# Mutating a minibinder against a DUF6188 protein

The target is a DUF6188 family protein from Curtobacterium, possibly a single domain of it. Its binding site spans strands and neighbouring loops, which a 91-residue minibinder meets with its first two helices.

Target sequence: MAEVSVEDVPLRLAGETVDAIWVDHMLRLLFSSGATVGLECPFTFGASADSSNVFDPDGDKAALAPLLRLHTVSATKAFVKGSVLTIEFADGAYLSAGPDPAFESWHYTGPETPPNRIIIMPGGDPAIWLQEAE

Starting binder: ENEFIEEVVDEALELYKQSATKEKIKKIVKILKSKVERYIKRRKKANGDDDDDDDDKRRYKKLMKKIIKLIEKRSKDAGQLVELIEEFMRQ

Modelled complex:
Amino acid sequence: MAEVSVEDVPLRLAGETVDAIWVDHMLRLLFSSGATVGLECPFTFGASADSSNVFDPDGDKAALAPLLRLHTVSATKAFVKGSVLTIEFADGAYLSAGPDPAFESWHYTGPETPPNRIIIMPGGDPAIWLQEAE
Amino acid sequence: ENEFIEEVVDEALELYKQSATKEKIKKIVKILKSKVERYIKRRKKANGDDDDDDDDKRRYKKLMKKIIKLIEKRSKDAGQLVELIEEFMRQ
Repeated sequence: MAEVSVEDVPLRLAGETVDAIWVDHMLRLLFSSGATVGLECPFTFGASADSSNVFDPDGDKAALAPLLRLHTVSATKAFVKGSVLTIEFADGAYLSAGPDPAFESWHYTGPETPPNRIIIMPGGDPAIWLQEAE
Repeated sequence: ENEFIEEVVDEALELYKQSATKEKIKKIVKILKSKVERYIKRRKKANGDDDDDDDDKRRYKKLMKKIIKLIEKRSKDAGQLVELIEEFMRQ
């Protein structure tokens, strides 16, 4: 079977607004397209590309408060490179989530039926569900 | 614990329904393994329990058996998934 690159999965994120933010053991961003992004391991977030910090979605929940600024903000760019997800936002905010050696690190579920899916397994090994070509 | 088991079974069956190729089933099983290992780690951290590898292995096997039981209860068509889970548990 032909191997699908994670970088080629169409992400329904650019131009879409963050409608909700959910935190439990992970942080989830729900976008206006219906797409979701889940961040299960420490990830990078900052008010600009030059100023960012590491946040642990399974750590102290109060420390995640800066992420709440994303509610109602649109993504301007979203892409995957080397199993690292990057999302840039209209207010300049920058989010990056990379692989974890021990655990699932992040996932994407598209709004399609059935949905396109990316699950980044331990060590950065992507699991991809891609609906038929078109 | 029961909520965790239900959540991972729901996810596994949803992924399996979307694609049940051998390659995808292997990935689903690796995801299940990872989620159970992480759950055990979270429980150890929250409880401050004295832990050793034998206790972790016993908890892992117990949880995986419960997951298999629930998969079998909820789906007649998931035999290939159950078979691969059981194969991974033997290794």

Structures and outcomes alike are computed, not measured, with binding changes reflecting how a model rates each predicted interface. Mutations are always in the binder, and each candidate is built on and compared with the current lead, initially the starting design.

## K27I, S34M, R38F

What happens when helix 2 gains three hydrophobic residues? Predicted binding is much weaker, with no reliable pose. Binder Lys27 and Arg38 normally hydrogen-bond to the target's backbone, and Arg38 pairs with target Glu40. Their replacements can do neither, a plausible cause.

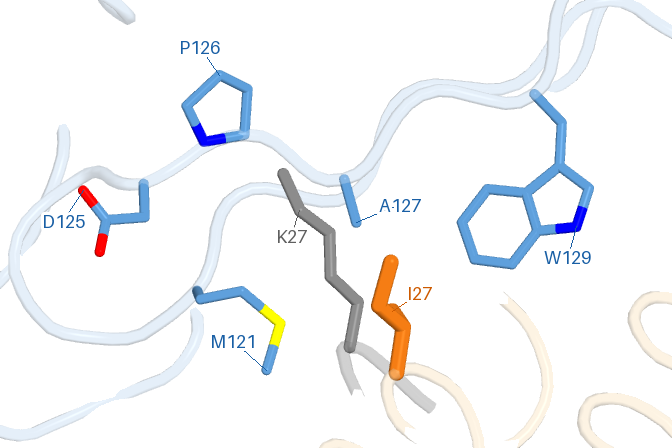
K27I near target Met121, Pro126 and Ala127, with the old side chain gray, the new orange and target residues blue. These views use one predicted model apiece and draw its polar contacts as dashes; the discussion ignores those that don't recur across predictions.

## L15R, S34Q, K35L

How does this rearrangement of charge fare? The candidate is expected to bind much more weakly, and its placement is uncertain. Arginine may fit poorly where binder Leu15 rests against target Ile119, Trp129 and positively charged Arg117. K35L also removes target Glu104's salt-bridge partner.

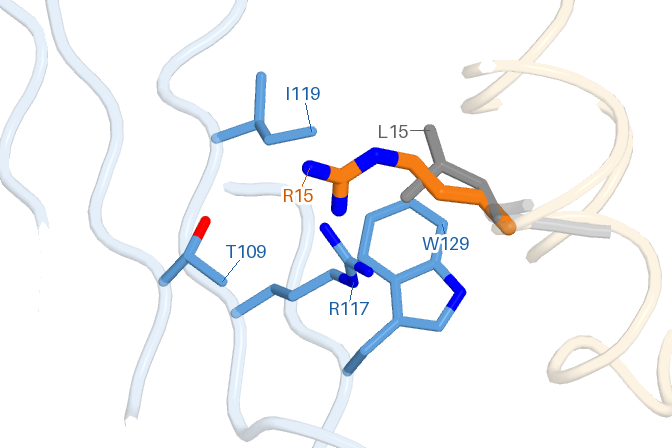
L15R, laid onto the earlier design's pose, near target Arg117, Ile119 and Trp129.

## K35P, K41Y, R42I

What follows from replacing three positive residues? Predicted binding is far weaker, and no convincing complex emerges. Salt bridges to target Glu104 and Asp58 cannot form from these replacements, and proline may distort helix 2.

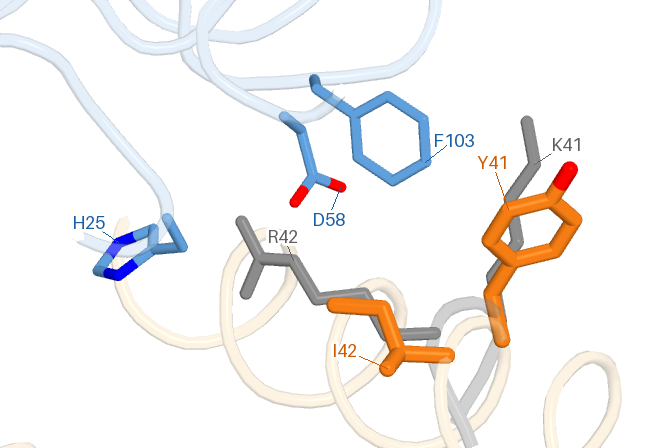
R42I and K41Y beside target His25, Asp58 and Phe103.

## E7L, Q18M, K27R

How does this trio compare? It is expected to give a weaker binder. Binder Met18 keeps nonpolar contact but loses hydrogen bonds to target Pro115 and Arg117. Binder Arg27 pairs with target Asp125 while leaving Met121 and the Pro126 backbone, perhaps a poor exchange.

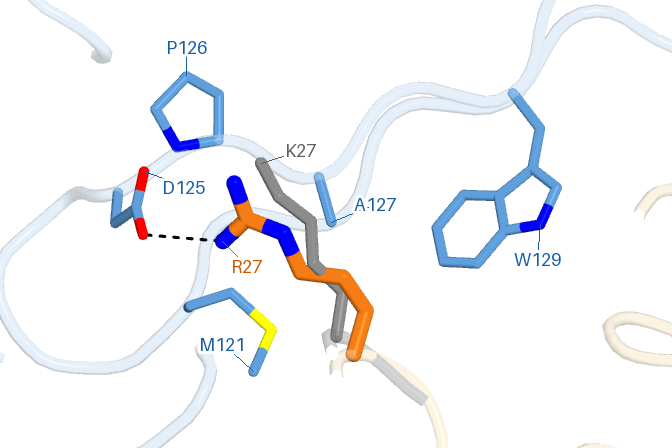
K27R among target Met121, Asp125, Pro126 and Ala127.

## E7W, Q18V, K27Y, I28L

What do these aromatic and aliphatic residues bring? Predicted binding is weaker. Binder Trp7 reaches target Asp24, His25 and Met26, but Tyr27 lacks the bond to target Pro126, and Leu28 loses touch with target Trp129. The salt bridge to target Glu104 also disappears.

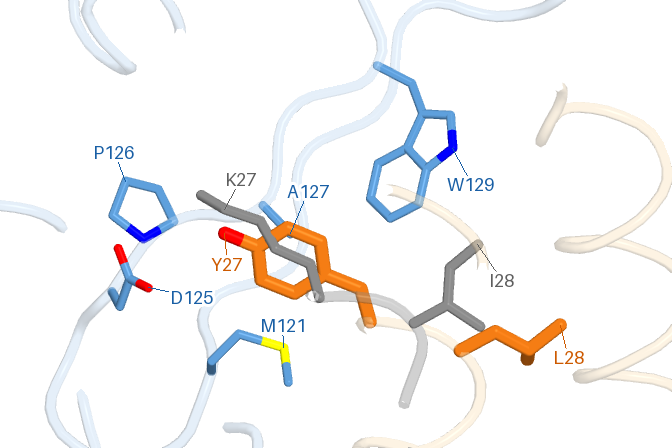
K27Y and I28L near target Met121, Ala127 and Trp129.

## Q18L, S19G, S34V, D54A

Which way do these four move the prediction? Toward stronger binding, making this candidate the current lead. Binder Leu18 lies against target Pro115, Arg117 and Trp129, and loop residue Gly19 forms a backbone hydrogen bond with that tryptophan, perhaps helped by glycine's flexibility. Binder Val34 adds contact with target Phe103, while target Arg117 switches partners from binder Glu14 to Glu11. No single mutation can take the credit.

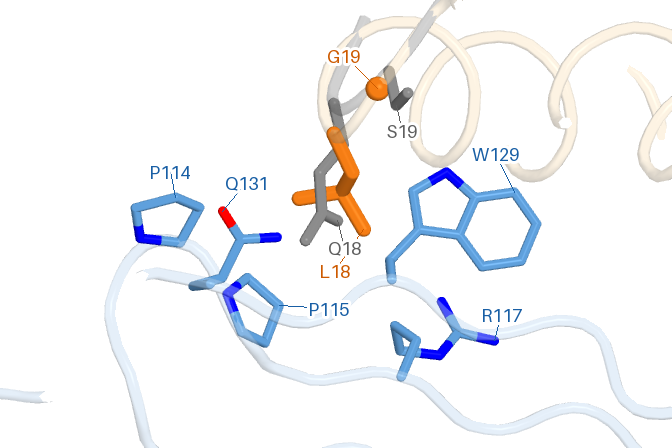
Q18L and S19G beside target Pro115, Arg117 and Trp129.

## L18V, G19A, K24R

How do conservative changes around the binder's loop fare? Predicted binding weakens. The shorter binder Val18 no longer reaches target Pro115 or Arg117, and hydrogen bonds from positions 19 and 24 to target Trp129 and Ile128 vanish, probably loosening the grip on that strand.

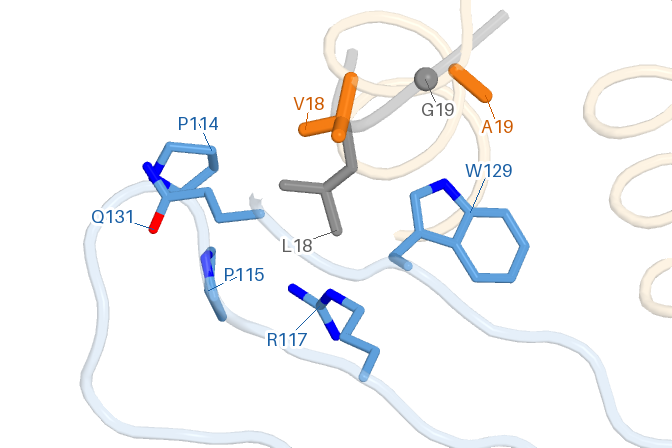
L18V and G19A near target Pro114, Pro115 and Trp129.

## K27Q, K35R, R38K, I40V

What does this revision of helix 2 yield? A weaker binder is expected. Binder Gln27 retains only its contact with target Ala127, and neither Lys38 nor Arg42 pairs with target Asp58. Binder Arg35 preserves the bridge to target Glu104.

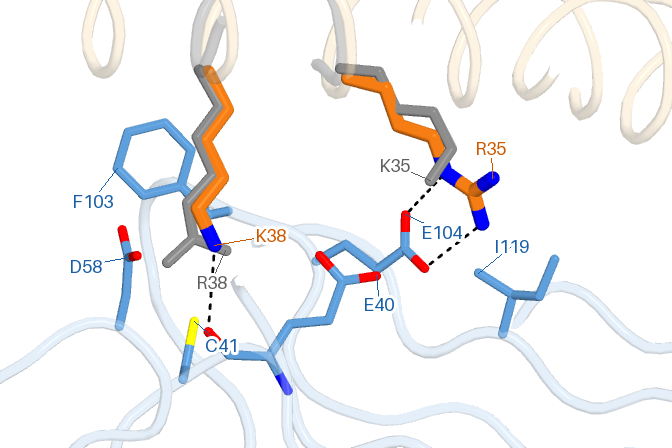
R38K and K35R with target Glu40, Asp58 and Glu104.

## K24Q, K35R, I71V

What does K35R do in different company? Predicted binding is stronger, and all three mutations enter the current lead. Binder Gln24 and Arg35 keep the lysines' contacts, with target Ile128 and Trp129 and with target Glu104 respectively. Binder Val71 has no steady partner, so the contacts leave the gain unexplained.

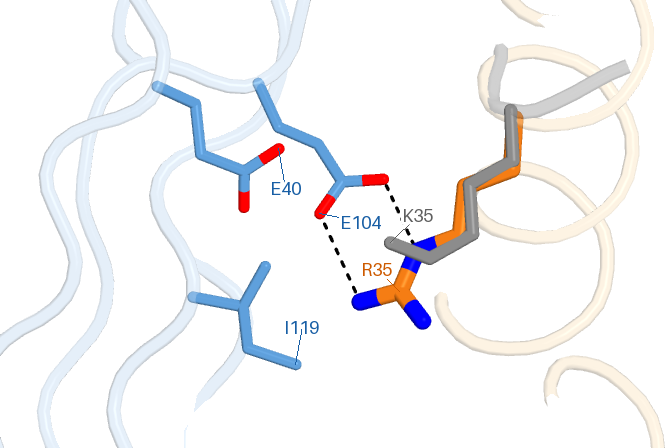
K35R near target Glu40, Glu104 and Ile119.

## N2Q, Q24K, R38K

What if two lysines accompany N2Q? Predicted binding is much weaker. Contacts at positions 2 and 24 are unchanged, but binder Lys38 lacks arginine's bridge to target Asp58. Lysine's shorter reach may matter, though that bridge alone hardly explains the drop.

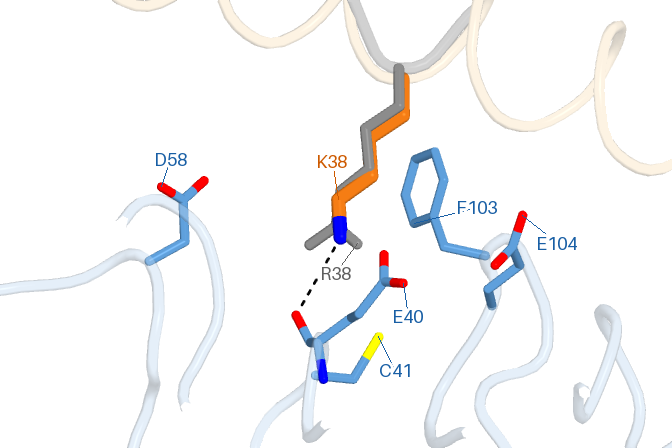
R38K beside target Glu40, Asp58 and Phe103.

## L15A, K30M, R42K

How does the interface respond to this set? The candidate is expected to be a much weaker binder. Binder Ala15 loses leucine's contacts with target Arg117 and Ile119, probably leaving a gap, and neutral Met30 cannot form a salt bridge with target Asp125.

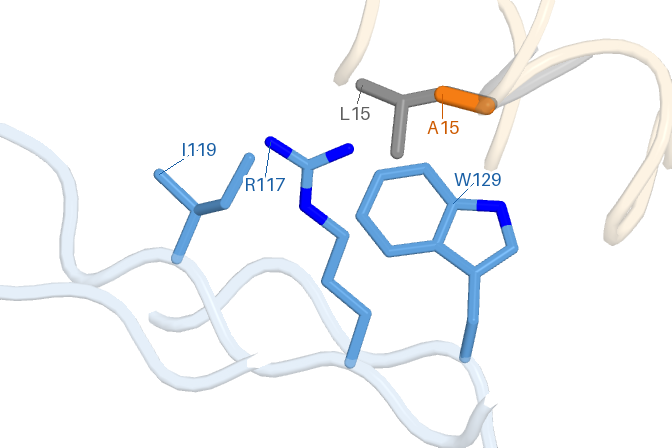
L15A facing target Arg117, Ile119 and Trp129.

## I5V, K27Q, K41H

What comes of replacing two lysines alongside I5V? Predicted binding is about the same, so the current lead stays. Binder Gln27 substitutes a hydrogen bond for the salt bridge to target Asp125, and His41 still touches target Phe103, which may explain the tolerance.

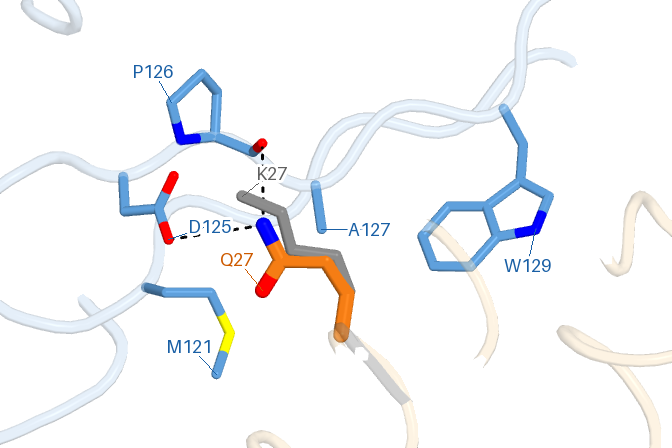
K27Q near target Asp125, Pro126 and Ala127.

## L15Y, Q24E, K41R, R42I

Where do these changes across both helices lead? To far weaker predicted binding, without a dependable pose. Tyrosine may crowd binder Leu15's spot beside target Trp129, and isoleucine cannot pair with target Asp58.

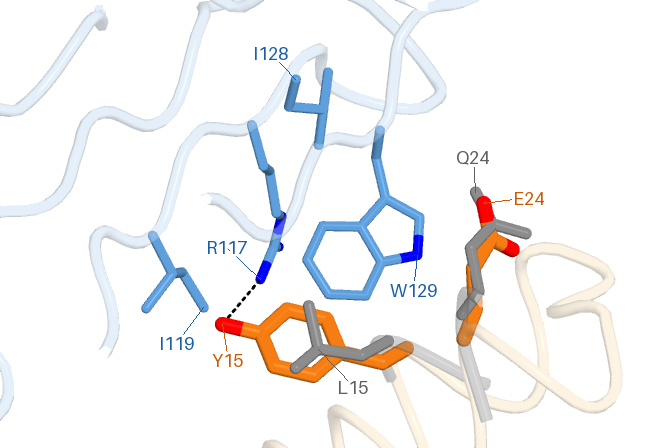
L15Y and Q24E with target Arg117, Ile119, Ile128 and Trp129.

## Y16F, A20N, D53A

What is the effect of this combination? Predicted binding is essentially unchanged, and the mutations are not kept. None of these positions steadily touches the target before or after.

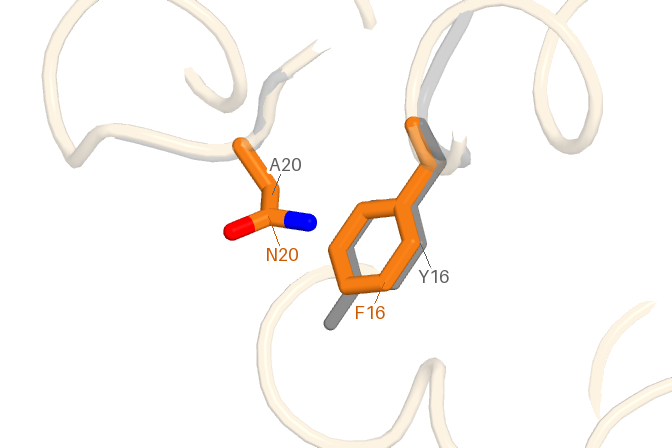
Y16F and A20N, with no target residue close enough to draw.

## L18F, K30R, R35W, K41L

How does a set with two new aromatic residues compare? Much weaker binding is predicted. Binder Phe18 loses contact with target Arg117, and Gly19's bond to target Trp129 goes, possibly through crowding. Binder Trp35 offers target Glu104 a hydrogen bond but no opposite charge.

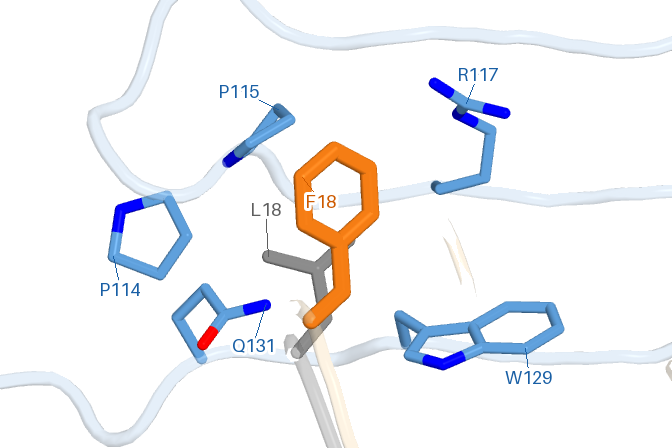
L18F among target Pro114, Pro115, Arg117 and Trp129.

## K41H, D55E, L84A

What happens when K41H joins mutations in helices 3 and 4? The candidate is expected to be a stronger binder and becomes the current lead. Binder His41 meets target Phe103 as lysine does, the other two make no steady contact, and binder Arg38 loses its bridge to target Asp58. These contacts do not explain the improvement.

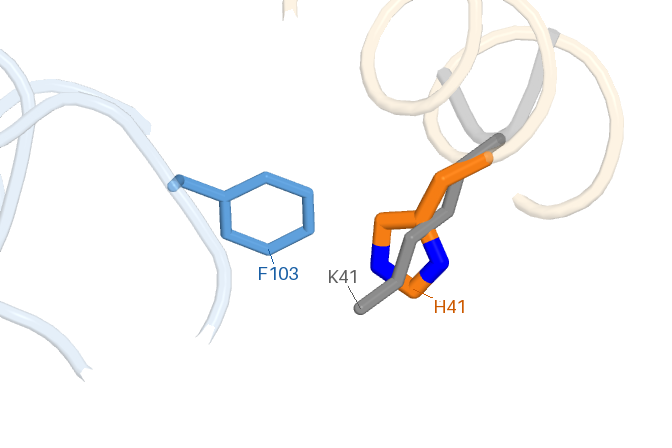
K41H beside target Phe103.

## Q24E, K27M, I31K, R42S

How does redistributing charge along helix 2 fare? Predicted binding is much weaker, with no trustworthy placement. I31K puts a charge where isoleucine meets hydrophobic target Ile119 and Met121, a likely penalty. K27M and R42S remove partners for target Asp125 and Asp58.

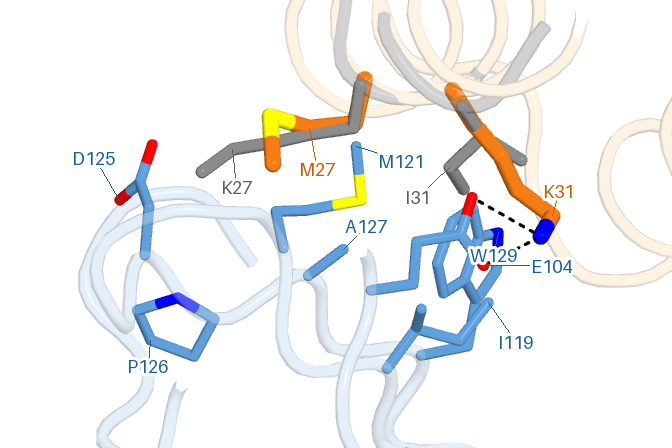
I31K and K27M near target Ile119, Met121 and Asp125.

## What the predictions favor

The best design carries Q18L, S19G, K24Q, S34V, K35R, K41H, D54A, D55E, I71V and L84A. Its interface is confidently modelled, and its predicted binding is much stronger than the starting design's.

Final binder: ENEFIEEVVDEALELYKLGATKEQIKKIVKILKVRVERYIHRRKKANGDDDDDAEDKRRYKKLMKKIIKLVEKRSKDAGQLVEAIEEFMRQ

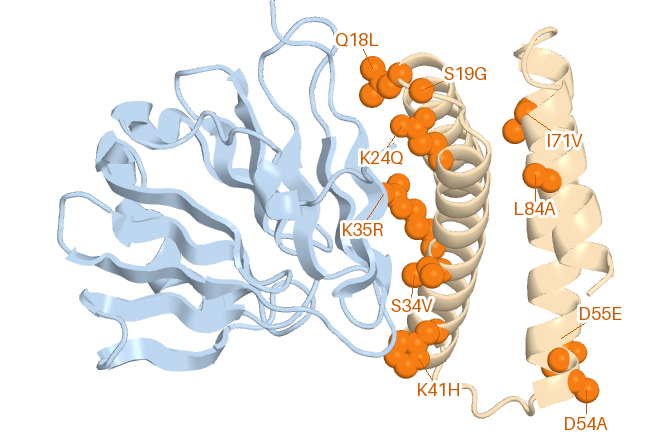
The final complex, target pale blue and binder pale orange, with side chains that differ from the start as orange spheres.

Because mutations come in groups, preferences at single positions are inferences. The predictions favor medium-sized aliphatic residues over the target's strands: binder Leu15 and Leu18 around target Arg117 and Trp129, Ile28 against target Trp129, and Ile31 and Val34 around target Met121. Binder Gly19 and Gln24 add hydrogen bonds to target Trp129 and Ile128.

Around this patch, they favor complementary charges: binder Glu11 for target Arg117, Lys27 and Lys30 for target Asp125, Arg35 for target Glu104, and Arg42 for target Asp58. Glutamine can serve at position 27 when it keeps its hydrogen bonds. Arginine appears preferred at position 38, where it bonds to the backbone of target Glu40 and joins binder His41 against target Phe103.

They disfavor candidates that shrink or enlarge the two leucines, put charge at positions 15 or 31, or replace helix 2's salt-bridging residues with hydrophobic ones or proline.